Q: What surface of the target does the binder cover?

A: The target is the ribonuclease P protein component from a Clostridiales bacterium. The binder, a nanobody, covers a largely helical patch where arginines sit beside hydrophobic side chains. Every structure and outcome here is computed, with no binding measured.

Q: Here is the target: MQQQYRIRKNGHFRFVYRRGKHASGKLIRLHYVKARRIQVGFSVSRQVGGAVTRNLVKRRLRESFRHLIPDVKGGHYVFTANPASALASYQELSNQMRALLSRVDALKGAP

And the starting nanobody, numbered sequentially rather than by an antibody scheme: DVQLVESGGGLVQPGGSLRLSCAASESIFSKNNMAWYRQGPGEQRELVAVIADEGSAEYADSVKGRFTISRDNAKNMVYLLMSNLRPEDTAVYYCNRLSSSPWGQGTQVTVSS

Predicted starting complex, target first:
């Protein structure tokens, strides 16, 4: 994930959590606030597993969102991984990510 | 039934290389994250490397840059290429899907100066 899209400060995460629209699925949760620039953060709790497992989940979420950047509206996105995400296939993870984006009206022109 | 078969271990000098193989049943392998673990003498089993079904991989800090995990989804195989081996890499190495049982017999890797 290119660094220009990364949310890096805790205050920024808290702002998106407090003010954003949200949607939840079995594998991940999404909070979204409309804005001009795309910024994204990924949170993976210790309940997901040890460091190697958490790093894998975070890498997969980043890669899935990177492929969706052309399709999403401007805004600040925070994805939070639930423990089940560590056991999911990539297709399940990507499909849920797109579904959550649709639910918060973050997809460009899609029904 | 035998669901996991690890192979490729052996005795190697420090700085040497080995390639481990894991044959897994489709029920263990298909669409799952696959991992290599190791258990050294008197130690608990530890996660060494993991590879997701789409190919993303992550490594324990102790092996990053020296070990490479890979998979062949057509053959239900997982591999661990170990380079620049050190005495502290001595362990029985096990393959499994992430966060699960049962375990295979493992394959012994011994790095002896």

Its CDR1 residue Asn32 has no steady target contact. Does lysine in place of Asn32 weaken binding?

A: No, predicted binding is stronger, and this mutant becomes the incumbent. Lys32 has no steady contact either, so contacts don't explain the gain.

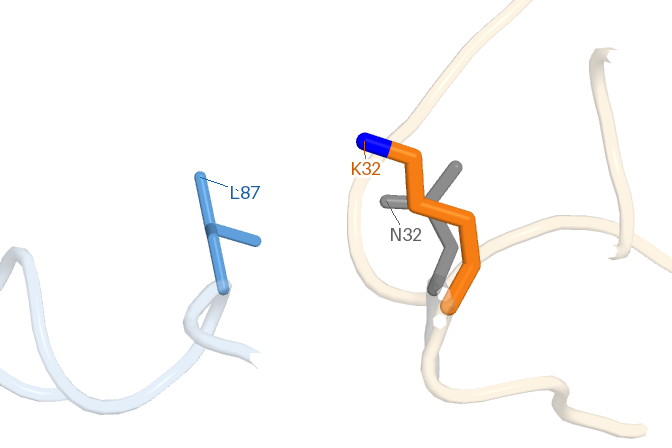
Lysine replacing Asn32 near target Leu87, with the old side chain gray, the new one orange and target residues blue. Here and below, any dashes link polar atoms that lie close in one sampled model; the text goes by what most predictions agree on, which may be fewer bonds.

Q: In CDR2, Val50 rests on target Leu56. Asp53 forms a salt bridge with target Arg60, touches Ser89 and hydrogen-bonds to Tyr90's backbone. Could isoleucine in place of Val50, with asparagine in place of Asp53, cost some grip?

A: Yes, the predicted grip loosens sharply, and no reliable pose emerges. Losing the charge facing Arg60 may matter, but this pair cannot separate the causes.

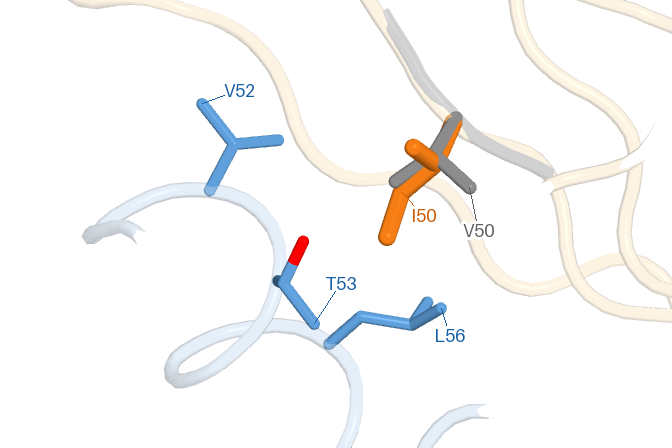
Isoleucine replacing Val50, overlaid on the incumbent's pose, with target Val52, Thr53 and Leu56.

Q: CDR2's Glu58 lies against target Asn55 and Leu56 and pairs with Arg59. Which direction does binding move with isoleucine in place of Glu58?

A: Steeply downward in the prediction, with no dependable pose. Isoleucine cannot form a salt bridge, which probably leaves Arg59 without a partner.

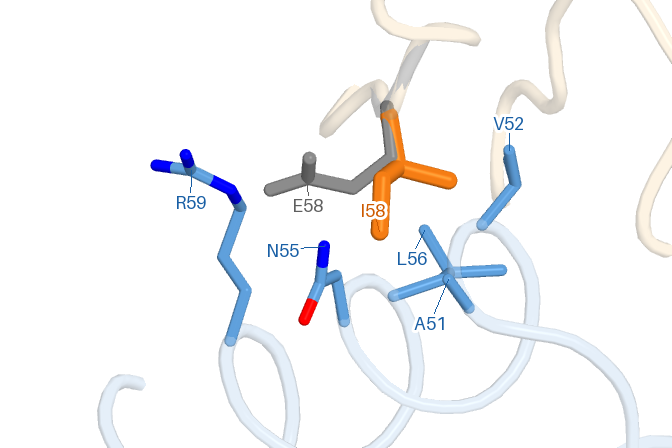
Isoleucine replacing Glu58, overlaid on the incumbent's pose, with target Asn55, Leu56 and Arg59.

Q: Asp53 pairs with target Arg60, while the binder's Tyr59 grazes target Val52. Is threonine in place of Asp53, with glutamate in place of Tyr59, bad news?

A: Yes, very bad news for predicted binding, and the docking becomes uncertain. The lost salt bridge is a plausible cause, though the glutamate may contribute.

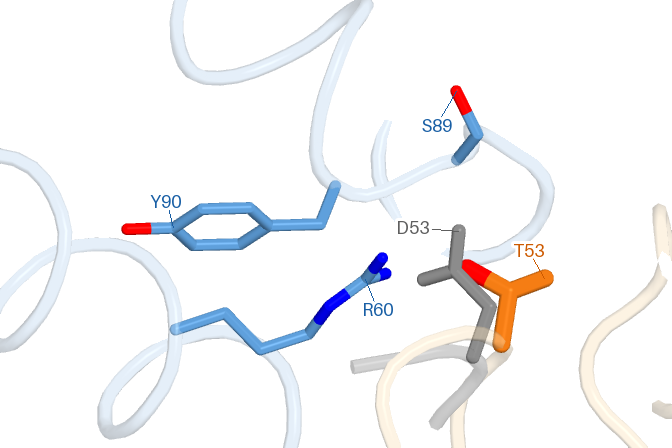
Threonine replacing Asp53, with target Arg60, Ser89 and Tyr90.

Q: CDR2's Glu54 leans on target Arg60 and Tyr90, forming a salt bridge with the arginine, as Glu58 does with Arg59. Is threonine in place of Glu54, with glycine in place of Glu58, an upgrade over the incumbent?

A: No, it's a large predicted downgrade, without a trustworthy pose. Removing two acids at once probably leaves this basic patch poorly matched.

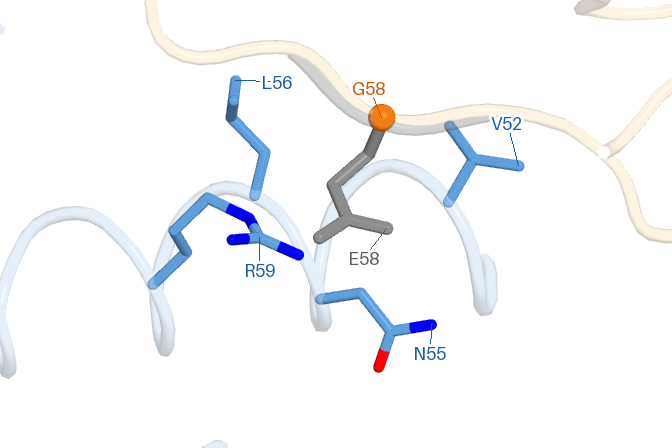
Glycine replacing Glu58, overlaid on the incumbent's pose, with target Asn55, Leu56 and Arg59.

Q: Val50 sits against target Leu56. Quick check on threonine in place of Val50: gain, loss or wash?

A: A large computed loss, with no settled pose. Threonine is about valine's size but swaps a methyl for a hydroxyl, which likely suits the greasy leucine poorly.

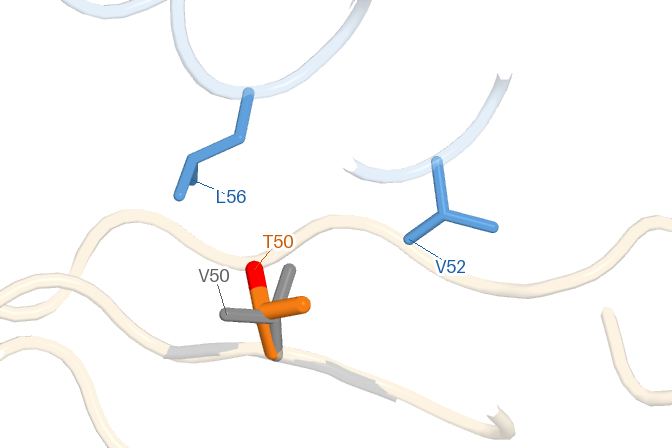
Threonine replacing Val50, overlaid on the incumbent's pose, with target Val52 and Leu56.

Q: CDR1's Asn33 starts with hydrogen bonds to target Arg60 and Ala86's backbone. Does aspartate in place of Asn33 weaken binding?

A: Yes, it is predicted to be far weaker and cannot be placed confidently. An acid near arginine looks attractive, but aspartate lacks the amide hydrogens that asparagine may donate to Ala86's carbonyl.

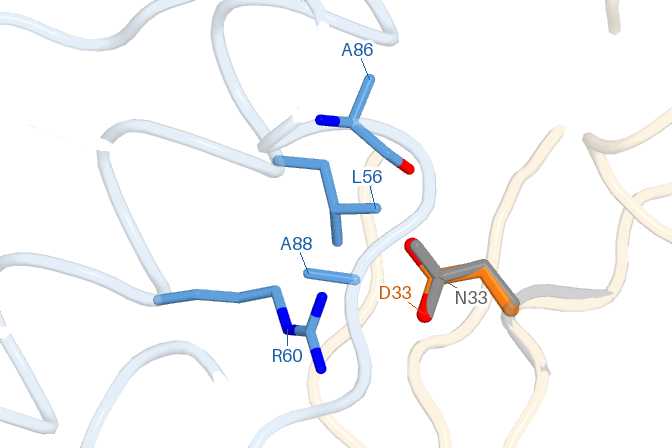
Aspartate replacing Asn33, overlaid on the incumbent's pose, with target Arg60 and Ala86.

Q: Alongside Asn33's hydrogen bonds, CDR2's Ala57 just brushes target Leu56 and Arg59. Could tyrosine in place of Asn33, with phenylalanine in place of Ala57, cost some grip?

A: Yes, the modelled grip loosens greatly, leaving no convincing pose. Losing the amide again may be responsible, or either ring may crowd the interface.

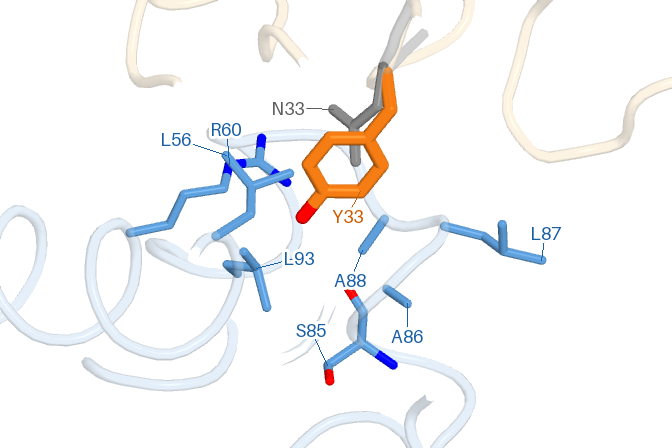
Tyrosine replacing Asn33, overlaid on the incumbent's pose, with target Arg60, Ala86 and Leu87.

Q: CDR2's Ser56 touches target Arg59, the partner of Glu58. Which way does binding move with threonine in place of Ser56 and aspartate in place of Glu58?

A: Downward, the prediction says. Thr56 contacts target Leu56, Arg59 and Arg60. Asp58 keeps the salt bridge and hydrogen-bonds to Asn55 but loses Leu56, and the binder's Glu54 stops packing against Arg60. The shorter acid may lack reach, though neither substitution is isolated.

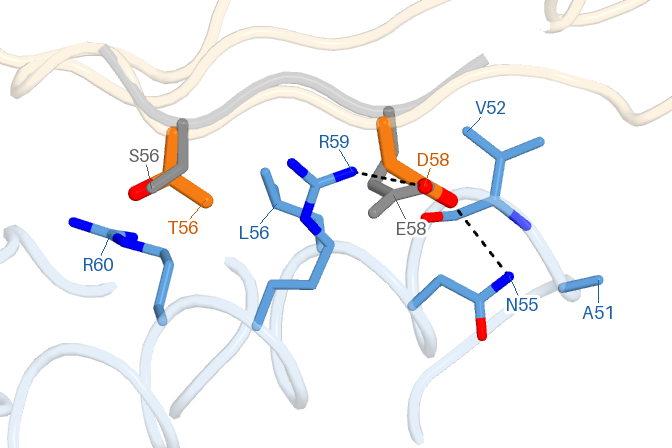
Threonine replacing Ser56 and aspartate replacing Glu58, with target Asn55, Leu56, Arg59 and Arg60.

Q: Val50's contact is target Leu56. Is isoleucine in place of Val50, by itself, bad news?

A: Yes, predicted binding falls, although Ile50 reaches target Val52 and Thr53 as well as Leu56. The extra carbon may crowd a snug fit. The drop is smaller than when asparagine also replaces Asp53, suggesting that substitution does its own harm.

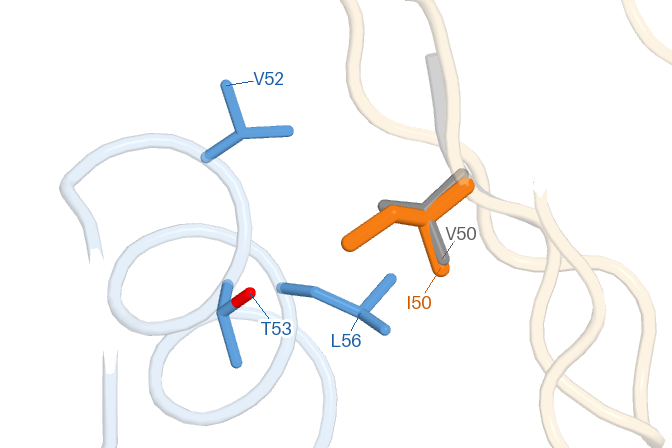
Isoleucine replacing Val50, with target Val52, Thr53 and Leu56.

Q: Asp53 engages target Arg60, Ser89 and Tyr90. Is proline in place of Asp53 an upgrade?

A: No, a severe downgrade in the model, with no credible pose. Proline removes the charge and restricts the backbone, and either could disrupt those contacts.

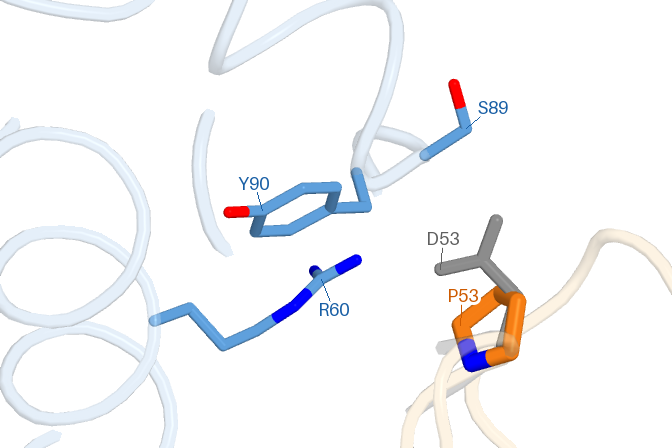
Proline replacing Asp53, overlaid on the incumbent's pose, with target Arg60, Ser89 and Tyr90.

Q: The binder's Tyr59 only skims target Val52. Arginine in place of Tyr59: gain, loss or wash?

A: A predicted wash, so the incumbent stays. The arginine skims Val52 too, suggesting a peripheral position.

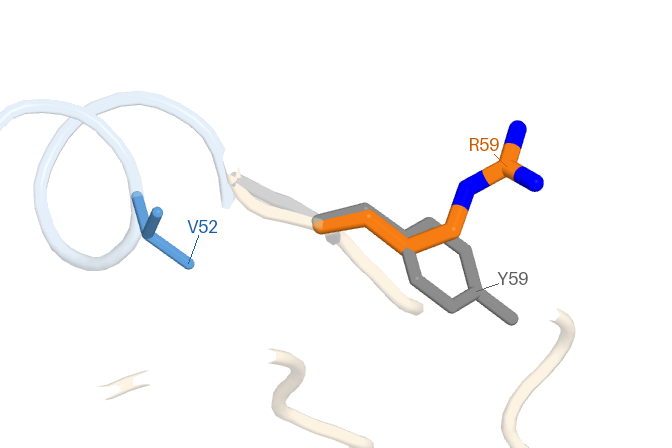
Arginine replacing Tyr59, with target Val52.

Q: Ala57 makes glancing contact with target Leu56 and Arg59. Does serine in place of Ala57 weaken binding?

A: No, predicted binding is about unchanged, and the substitution isn't kept. Ser57's backbone hydrogen-bonds to target Arg59, apparently adding little.

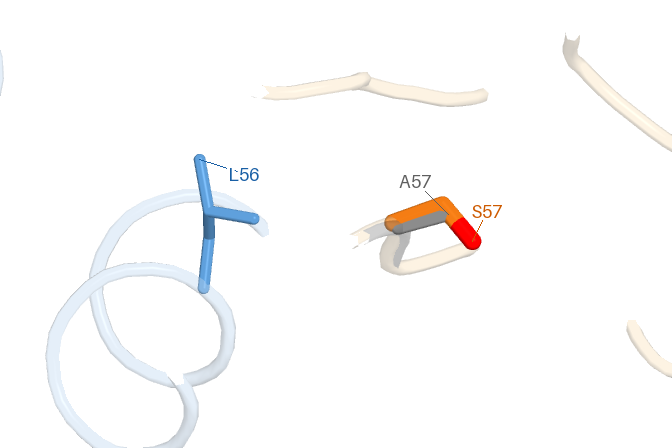
Serine replacing Ala57, with target Leu56.

Q: Ser56 touches target Arg59, and Ala57 grazes Leu56 and Arg59. Could threonine in place of Ser56, with methionine in place of Ala57, cost some grip?

A: No, the predicted grip tightens, and this mutant becomes the incumbent, retaining Lys32. Thr56 meets target Leu56, Arg59 and Arg60, while Met57's backbone hydrogen-bonds to Arg59. The binder's Glu58 gains packing against Arg59, and its Ala52 loses contact with Leu56. A closer fit around Arg59 may explain the gain, but neither substitution can take sole credit.

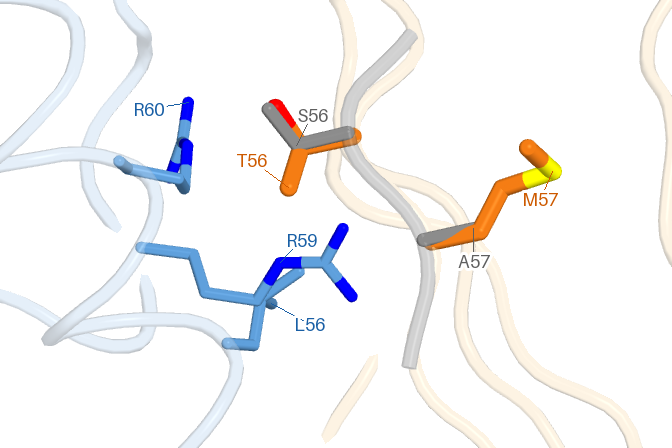
Threonine replacing Ser56 and methionine replacing Ala57, with target Leu56, Arg59 and Arg60.

Q: Glu54 pairs with target Arg60 and touches Tyr90, while Thr56 contacts Leu56 and both arginines. Where does binding go with tryptophan in place of Glu54 and glutamate in place of Thr56?

A: Far downward, by prediction, and the pose is unresolved. Tryptophan gives up a salt bridge and adds bulk, while the new acid may sit badly near target Glu63.

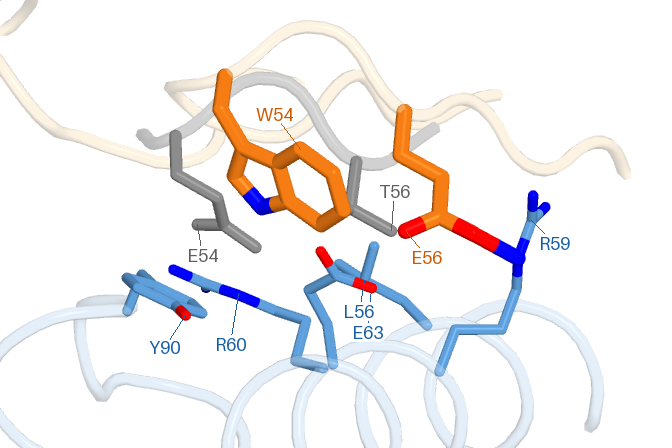
Tryptophan replacing Glu54 and glutamate replacing Thr56, with target Arg59, Arg60, Glu63 and Tyr90.

Q: Val50 still meets target Leu56, and Asp53 still pairs with Arg60. Is threonine in place of Val50, with arginine in place of Asp53, bad news?

A: Yes, predicted binding drops heavily, with no firm pose. The new arginine would likely repel target Arg60, but threonine alone already causes a large loss.

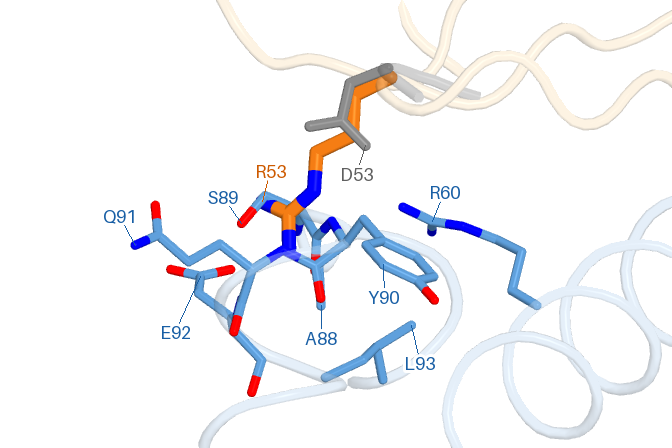
Arginine replacing Asp53, overlaid on the incumbent's pose, with target Arg60, Ser89 and Tyr90.

Q: Which design comes out best?

A: The one carrying Lys32, Thr56 and Met57. It is predicted to bind far better than the start, with moderate confidence in its interface.

Its sequence is: DVQLVESGGGLVQPGGSLRLSCAASESIFSKKNMAWYRQGPGEQRELVAVIADEGTMEYADSVKGRFTISRDNAKNMVYLLMSNLRPEDTAVYYCNRLSSSPWGQGTQVTVSS

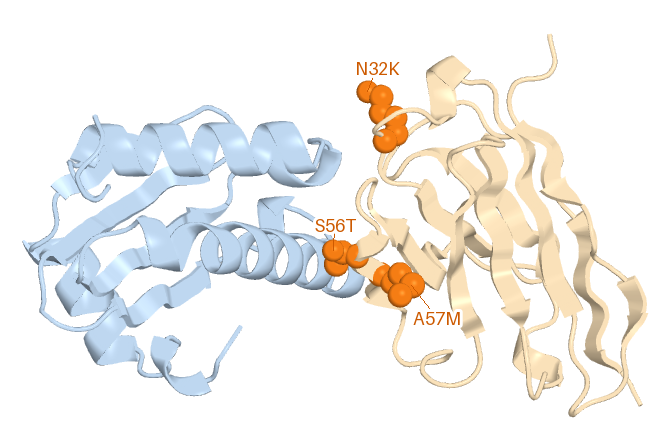
The final complex, target pale blue and binder pale orange, with side chains that differ from the start as orange spheres.

Q: What does this target want from a binder?

A: The predictions favor acids facing its arginines: Asp53 and Glu54 for Arg60, and the long Glu58 for Arg59, though Glu54 is only ever changed alongside another residue. Target Leu56 suits a compact, nonpolar Val50, and framework Leu47 covers target Val52. Asn33 supplies a neutral amide for the backbone of target Ala86. Thr56 and Met57 are favored together, as is Lys32 for unclear reasons, while binder position 59 tolerates arginine.

The predictions argue against removing those acids, enlarging Val50 or making it polar, and putting an acid at position 33. Extra contacts alone do not guarantee better predicted binding.